Student: The target is an RNase H type-1 domain-containing protein from unclassified Elusimicrobiota.

Target sequence: MKKEKRLKIFIDGGSRGNPGHGACAAVFLGADGAVLREEGRYLGRCTNNFAEYNGLRLALAAAGRLGAEELEIFSDSELLVKQYAGEYRVKDAALASLMAGIKRAAAGFKKVTLAHVRREKNKEADRLVNRILDDARNAPPALDKALAKENGLGSGLES

Starting minibinder: MLTKEQYEFFKEIFEEYAKNVDEEDLKEAINGRIVEKDGEVYFLQVDEDRNVVIGFKLEKVKR

Folding the sequences together gives this model.
Amino acid sequence: MKKEKRLKIFIDGGSRGNPGHGACAAVFLGADGAVLREEGRYLGRCTNNFAEYNGLRLALAAAGRLGAEELEIFSDSELLVKQYAGEYRVKDAALASLMAGIKRAAAGFKKVTLAHVRREKNKEADRLVNRILDDARNAPPALDKALAKENGLGSGLES
Amino acid sequence: MLTKEQYEFFKEIFEEYAKNVDEEDLKEAINGRIVEKDGEVYFLQVDEDRNVVIGFKLEKVKR
């Protein structure tokens, strides 16, 4: 059975409030444009930028499990794309740690590209983020508190 | 959370940006835009009413 060597992946992340309840998502397309997989994760309370970064982390982890070799990743976060490309410094310690892990994971693939797309081209990933956040309205307070601690809330920086 | 002074500062930057872009680019500000003014670079994000809700200075990486 053939594995998909090349994947197109649309990622998103967001929170309701900044900080607020956050989630991330990744939508995987095969060579024929069919949706192969959707991945999503509730993050607890986090910043918008933390959620966007986690969308990329999620995509790389899932792509690795799928055995993909080459990834074409799209995000509607211009900031994430340009910070990944090294155009702007990542000043926040939690985001810098995430970026280092993202870069390590990306190095395990033959090729990874990350490109910006307009929000209307990213609707499937956005829809999944919103569904996760809608479902999480009933999350236990203790879970939110634990996740917020892991997410580095209290740094005061997003960049 | 923006202070009143920070909000007014970023609002002015956003308003100048808004004069120079088309409506499609302006809608993208809900996802955040990178805006240059007076040699400095900023990240700005707005709500659906175009109020600035996130703003901070970016630092370019030297080549």

All structures and binding outcomes here are computed predictions rather than measurements.

The first candidate is F43Q/V61G. Binder F43 rests on target L79, while V61 lies against target G86, E87, Y88 and R89 and pairs backbones with E87. What happens?

Tutor: The pair is predicted to be strongly deleterious, and no reliable binding pose emerges. Both edits remove nonpolar surface, and glycine may also loosen the binder's loop, but their effects cannot be separated. The starting design remains the baseline.

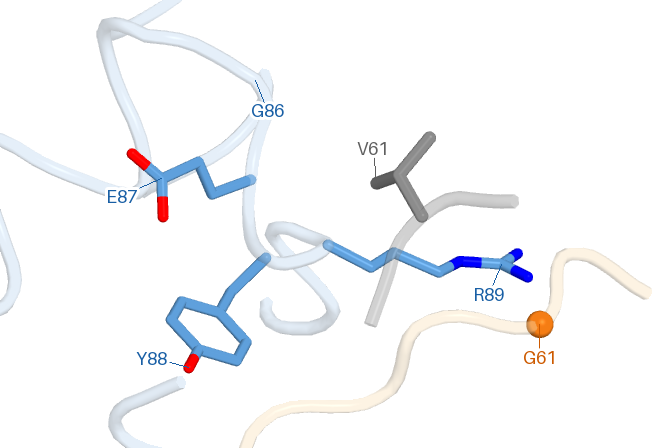
V61G is overlaid on the earlier pose, with the old side chain in gray, the new residue in orange and target G86, E87, Y88 and R89 in blue. The close-ups each come from a single predicted structure, whose polar contacts are dashed; some don't hold up in repeat predictions, and the text doesn't count them.

Student: What about I54Y/E59Q? Binder I54 touches target N18, and E59 lies against target R89, sharing a backbone hydrogen bond.

Tutor: The modelled interface deteriorates. Q59 keeps both interactions, but Y54 only grazes target N18 and N49, and binder F56 loses contact with target L79. The larger ring may fit poorly, though either edit could be responsible.

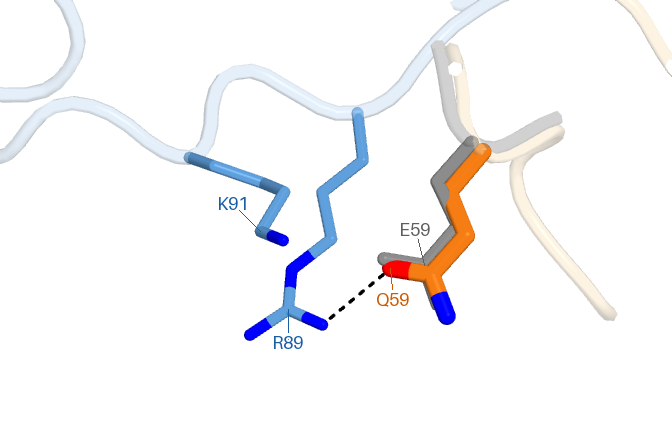
E59Q is shown with target R89 and K91.

Student: In R33E/L58I, the original R33 forms a salt bridge with target E78, and L58 nestles against target L79 and Y88. How does that fare?

Tutor: It is predicted to be very harmful, leaving the binder's placement uncertain. Glutamate could repel target E78, and isoleucine, which branches closer to the backbone, may not fit where leucine does.

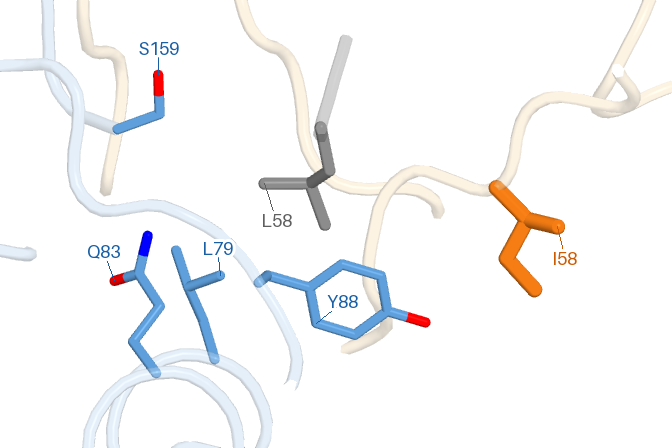
L58I is overlaid on the earlier pose beside target L79, Q83, Y88 and S159.

Student: And L58K alone, changing that same loop contact with target L79 and Y88?

Tutor: This single edit is predicted to be severely deleterious. No dependable pose results, probably because lysine brings a charge onto a hydrophobic patch where it is costly to bury.

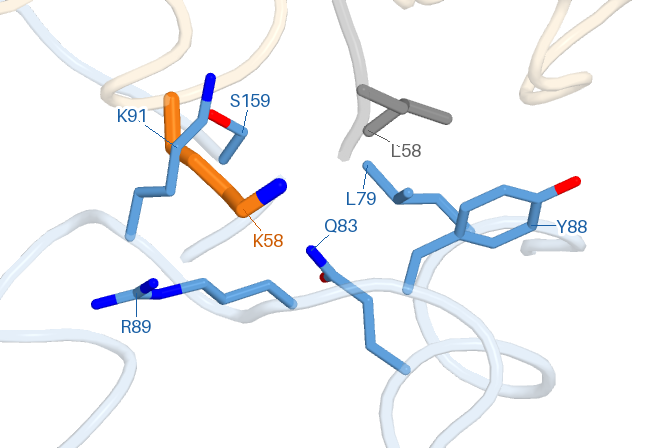
L58K is overlaid on the earlier pose near target L79, Q83, Y88 and R89.

Student: E28A/I30T changes the binder's second helix. E28 lies against target R118 and R119, hydrogen-bonds to the R119 backbone and sits near the like charge of E120. I30 just brushes target R119.

Tutor: The modelled interface deteriorates sharply, with no trustworthy pose. Losing the glutamate's hydrogen bond and its charge beside two arginines may outweigh any relief from repulsion. Threonine could also weaken the helix.

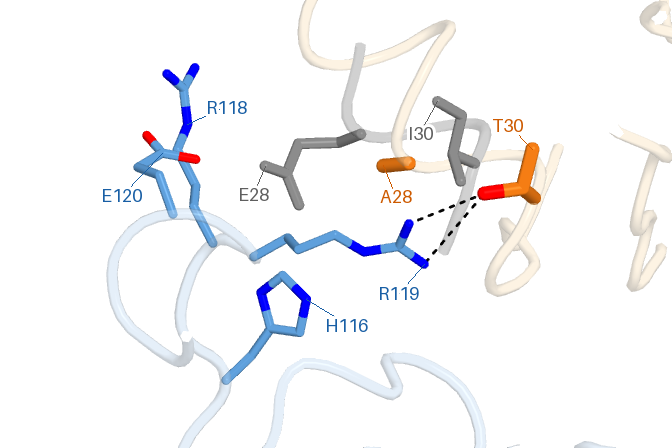
E28A/I30T is shown with target H116, R118, R119 and E120.

Student: What does I34F do? That isoleucine, on the binder's first strand, contacts target E78 and Y88.

Tutor: It is predicted to be harmful, and the binder cannot be placed with confidence. Both residues are hydrophobic, so the likely problem is the ring's size or shape.

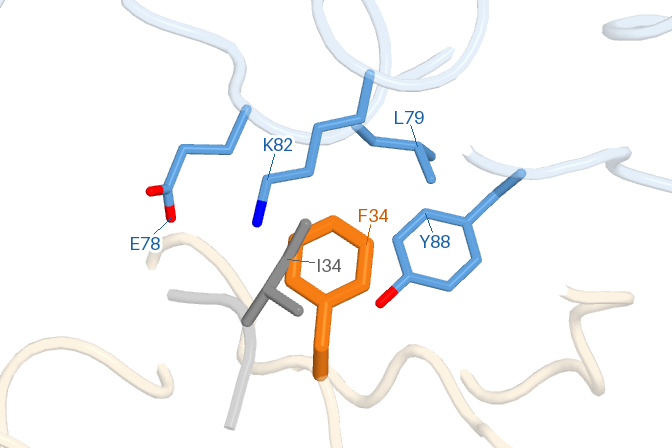
I34F appears beside target E78, L79, K82 and Y88.

Student: How about D25E/F56M? Binder D25 makes a salt bridge with target R118, and F56 touches target L79, E158 and S159.

Tutor: This candidate is predicted to be deleterious. E25 keeps the bridge, but M56 only skims target N49 and V90. Backbone hydrogen bonds from binder E24 to target R118 and binder K57 to target K91 disappear. Losing the ring's packing is a plausible cause, though the longer acid may contribute.

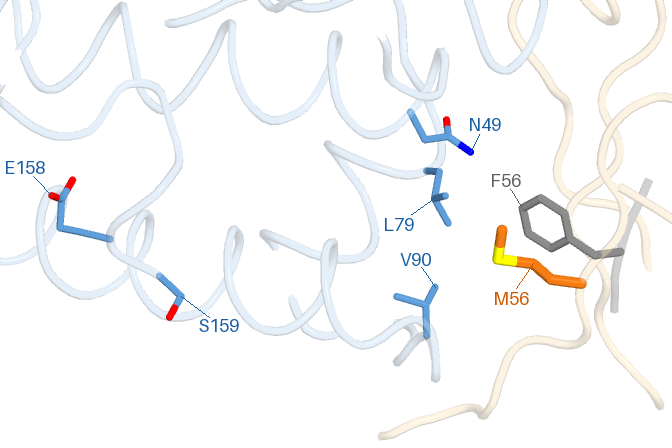
F56M is shown with target N49, L79, V90, E158 and S159.

Student: D25E/I54L alters the same bridge to target R118, along with the contact to target N18. What follows?

Tutor: The modelled interface deteriorates. E25 now scarcely reaches target R118, L54 makes only glancing contact with target N18 and N49, and binder K57 loses its bond to target K91. Binder E28 is no longer close to target E120, but that apparently does not compensate. Even conservative edits may disturb the geometry.

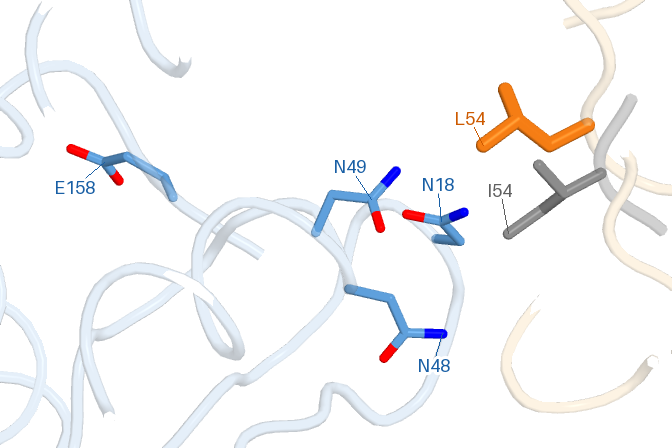
I54L appears with target N18, N48, N49 and E158.

Student: In F43K/K57M, the original F43 sits on target L79, and K57 has that backbone hydrogen bond to target K91. What is the result?

Tutor: The combination is predicted to be highly harmful and yields no convincing pose. Both candidates that make position 43 polar fare badly, which suggests target L79 needs a nonpolar partner, although each carries a second edit.

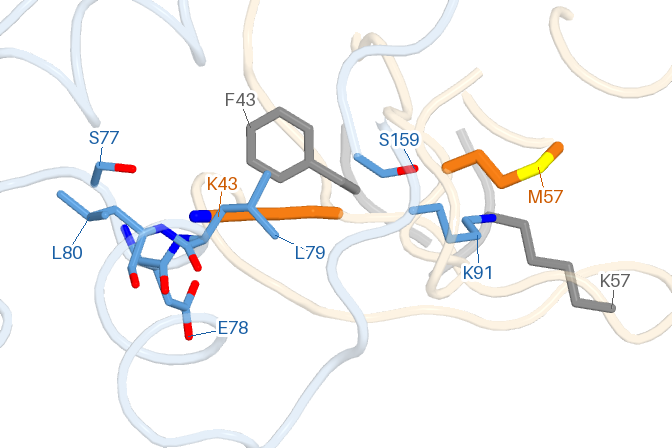
F43K/K57M is overlaid on the earlier pose near target E78, L79, L80 and K91.

Student: R33V/V41A changes the binder's salt bridge to target E78 and a second-strand contact with target Y88. How does it compare?

Tutor: The modelled interface improves, and this becomes the baseline. V33 hardly touches target E78, while A41 still rests on Y88. The contacts do not explain the gain, though valine's preference for strands might.

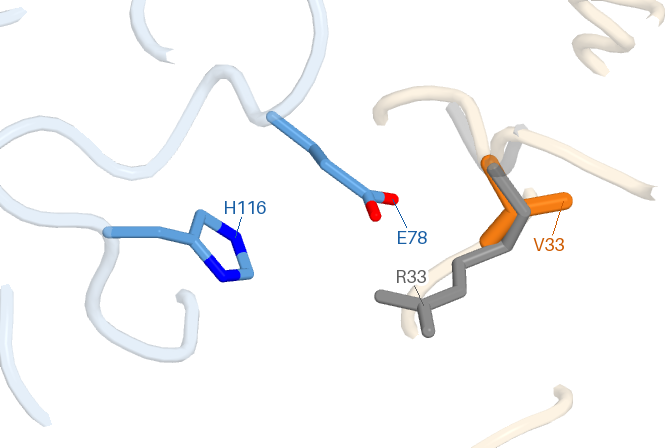
R33V is shown with target E78 and H116.

Student: What if V33R replaces that light touch on target E78, with A41 kept?

Tutor: The reversal is predicted to be deleterious. R33 regains the salt bridge but also sits near target R118, where repulsion may offset it. This isolates valine as the preferred residue when A41 is present, and suggests judging a salt bridge together with its neighbouring charges.

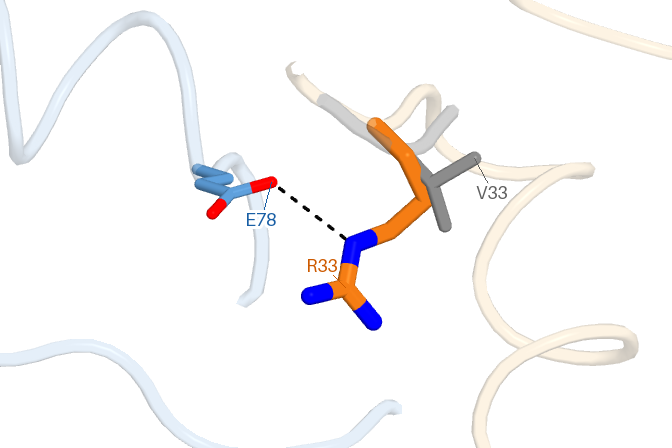
V33R appears beside target E78.

Student: And E59W? In the baseline, binder E59 meets target R89 through packing, a backbone hydrogen bond and a salt bridge.

Tutor: It is predicted to be harmful. W59 keeps the backbone bond but leans on target K91. Binder E36 gains a hydrogen bond to target Y88 and binder F43 reaches target N49, while binder F56 leaves target S159. The added contacts apparently do not repay the lost charge pairing.

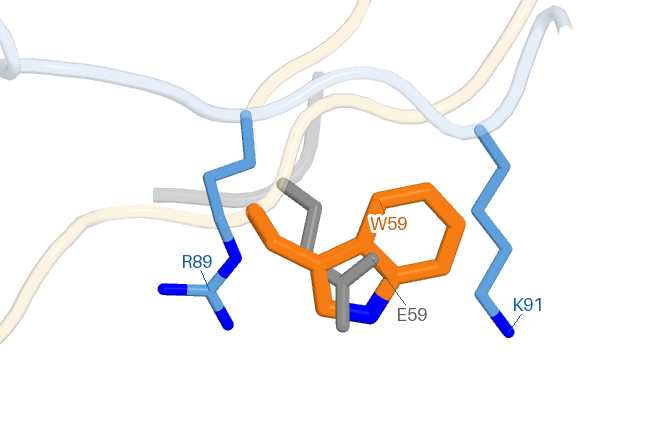
E59W is shown with target R89 and K91.

Student: L58F/E59M changes that same partner of target R89, plus the leucine against target L79 and Y88. What happens?

Tutor: The modelled interface deteriorates greatly, and no reliable pose remains. Methionine cannot form the salt bridge, and phenylalanine may be too bulky. Every replacement of L58 accompanies a large setback, hinting that shape matters as well as hydrophobicity, though only lysine is tested alone.

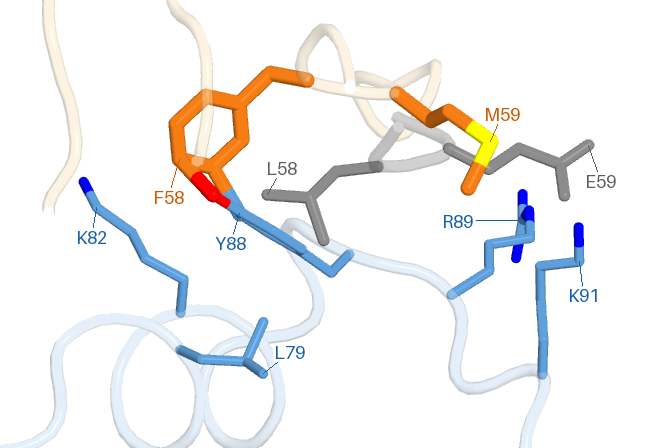
L58F/E59M appears with target L79, K82, Y88, R89 and K91.

Student: What about A41E, where the binder's alanine rests on target Y88?

Tutor: That edit is predicted to be deleterious. E41 keeps the contact and adds a hydrogen bond to Y88, but binder I34 loses its backbone bond to target E78 and its contact with L79. The longer, charged side chain may displace the neighbouring strand.

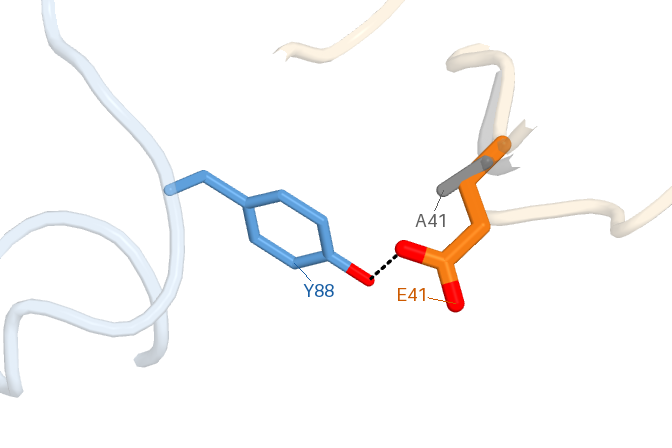
A41E is shown beside target Y88.

Student: I54D changes the binder's third-strand isoleucine, which lies against target N18. How does it fare?

Tutor: It is predicted to be beneficial and joins the baseline. D54 hydrogen-bonds to target N18. Binder I30 now rests on target R119, binder N31 hydrogen-bonds to that arginine, and binder F43 reaches target N49, although binder I34 leaves target L79. A short polar side chain probably suits the asparagine's amide better than isoleucine, leucine or bulky tyrosine.

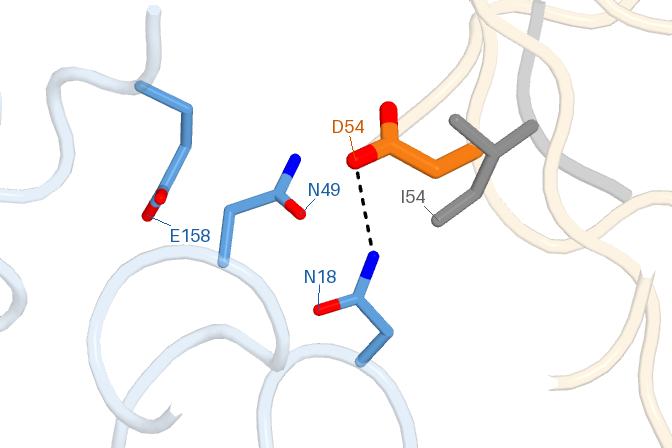
I54D appears with target N18, N49 and E158.

Student: And N31L? Binder N31 touches target D76 and R119 and has that hydrogen bond to R119.

Tutor: The modelled interface deteriorates. L31 touches both residues but cannot make the side-chain hydrogen bond, and binder I30 loses its packing against R119. This charged patch seems to prefer a polar partner.

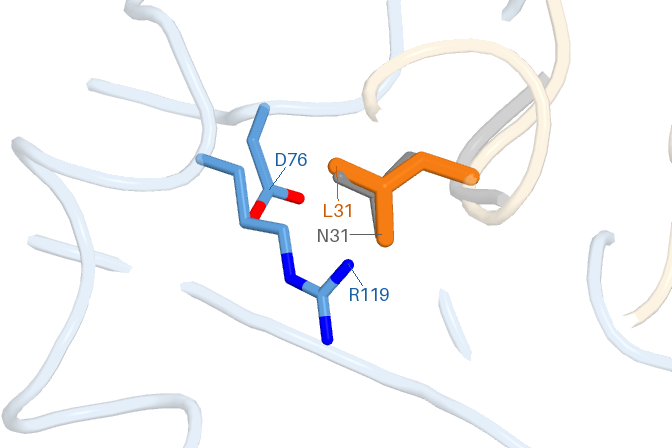
N31L is shown with target D76 and R119.

Student: Which design comes out best overall?

Tutor: The one carrying R33V/V41A/I54D. Its modelled interface improves greatly over the start and is predicted with confidence.

Final sequence: MLTKEQYEFFKEIFEEYAKNVDEEDLKEAINGVIVEKDGEAYFLQVDEDRNVVDGFKLEKVKR

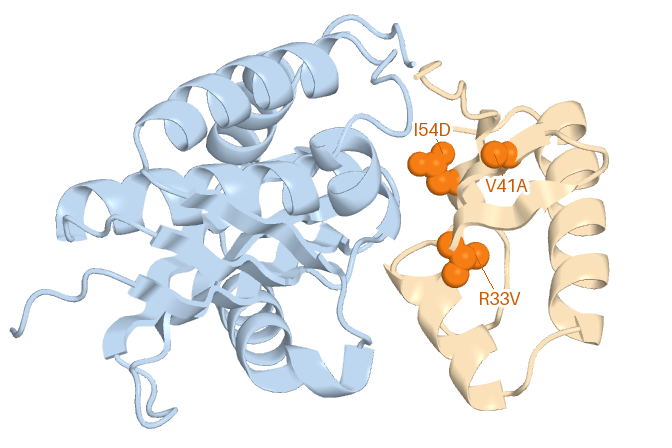
The whole final complex shows the target in pale blue and the binder in pale orange, with side chains that differ from the start as orange spheres.

Student: So what does this target want from a binder?

Tutor: The predictions favor a closely fitted hydrophobic centre over target L79 and Y88, supplied by binder I34, F43, F56, L58 and V61, with a small residue at 41. Alongside it, binder K57, E59 and V61 make backbone hydrogen bonds to target K91, R89 and E87, respectively.

Around that centre, they favor polar partners: aspartate at 54 for target N18, asparagine at 31 for target R119, acids at 25 and 28 for target R118 and R119, and glutamate at 59 beside target R89. At 33, valine is preferred to arginine despite the lost salt bridge.

They argue against lysine at 58, glutamate at 41, leucine at 31 and large rings at 34 or 59. Paired edits also caution, less directly, against polar residues at 43 and against trimming 28, 56 or 61. A new hydrogen bond appears most useful when the surrounding fit largely survives it.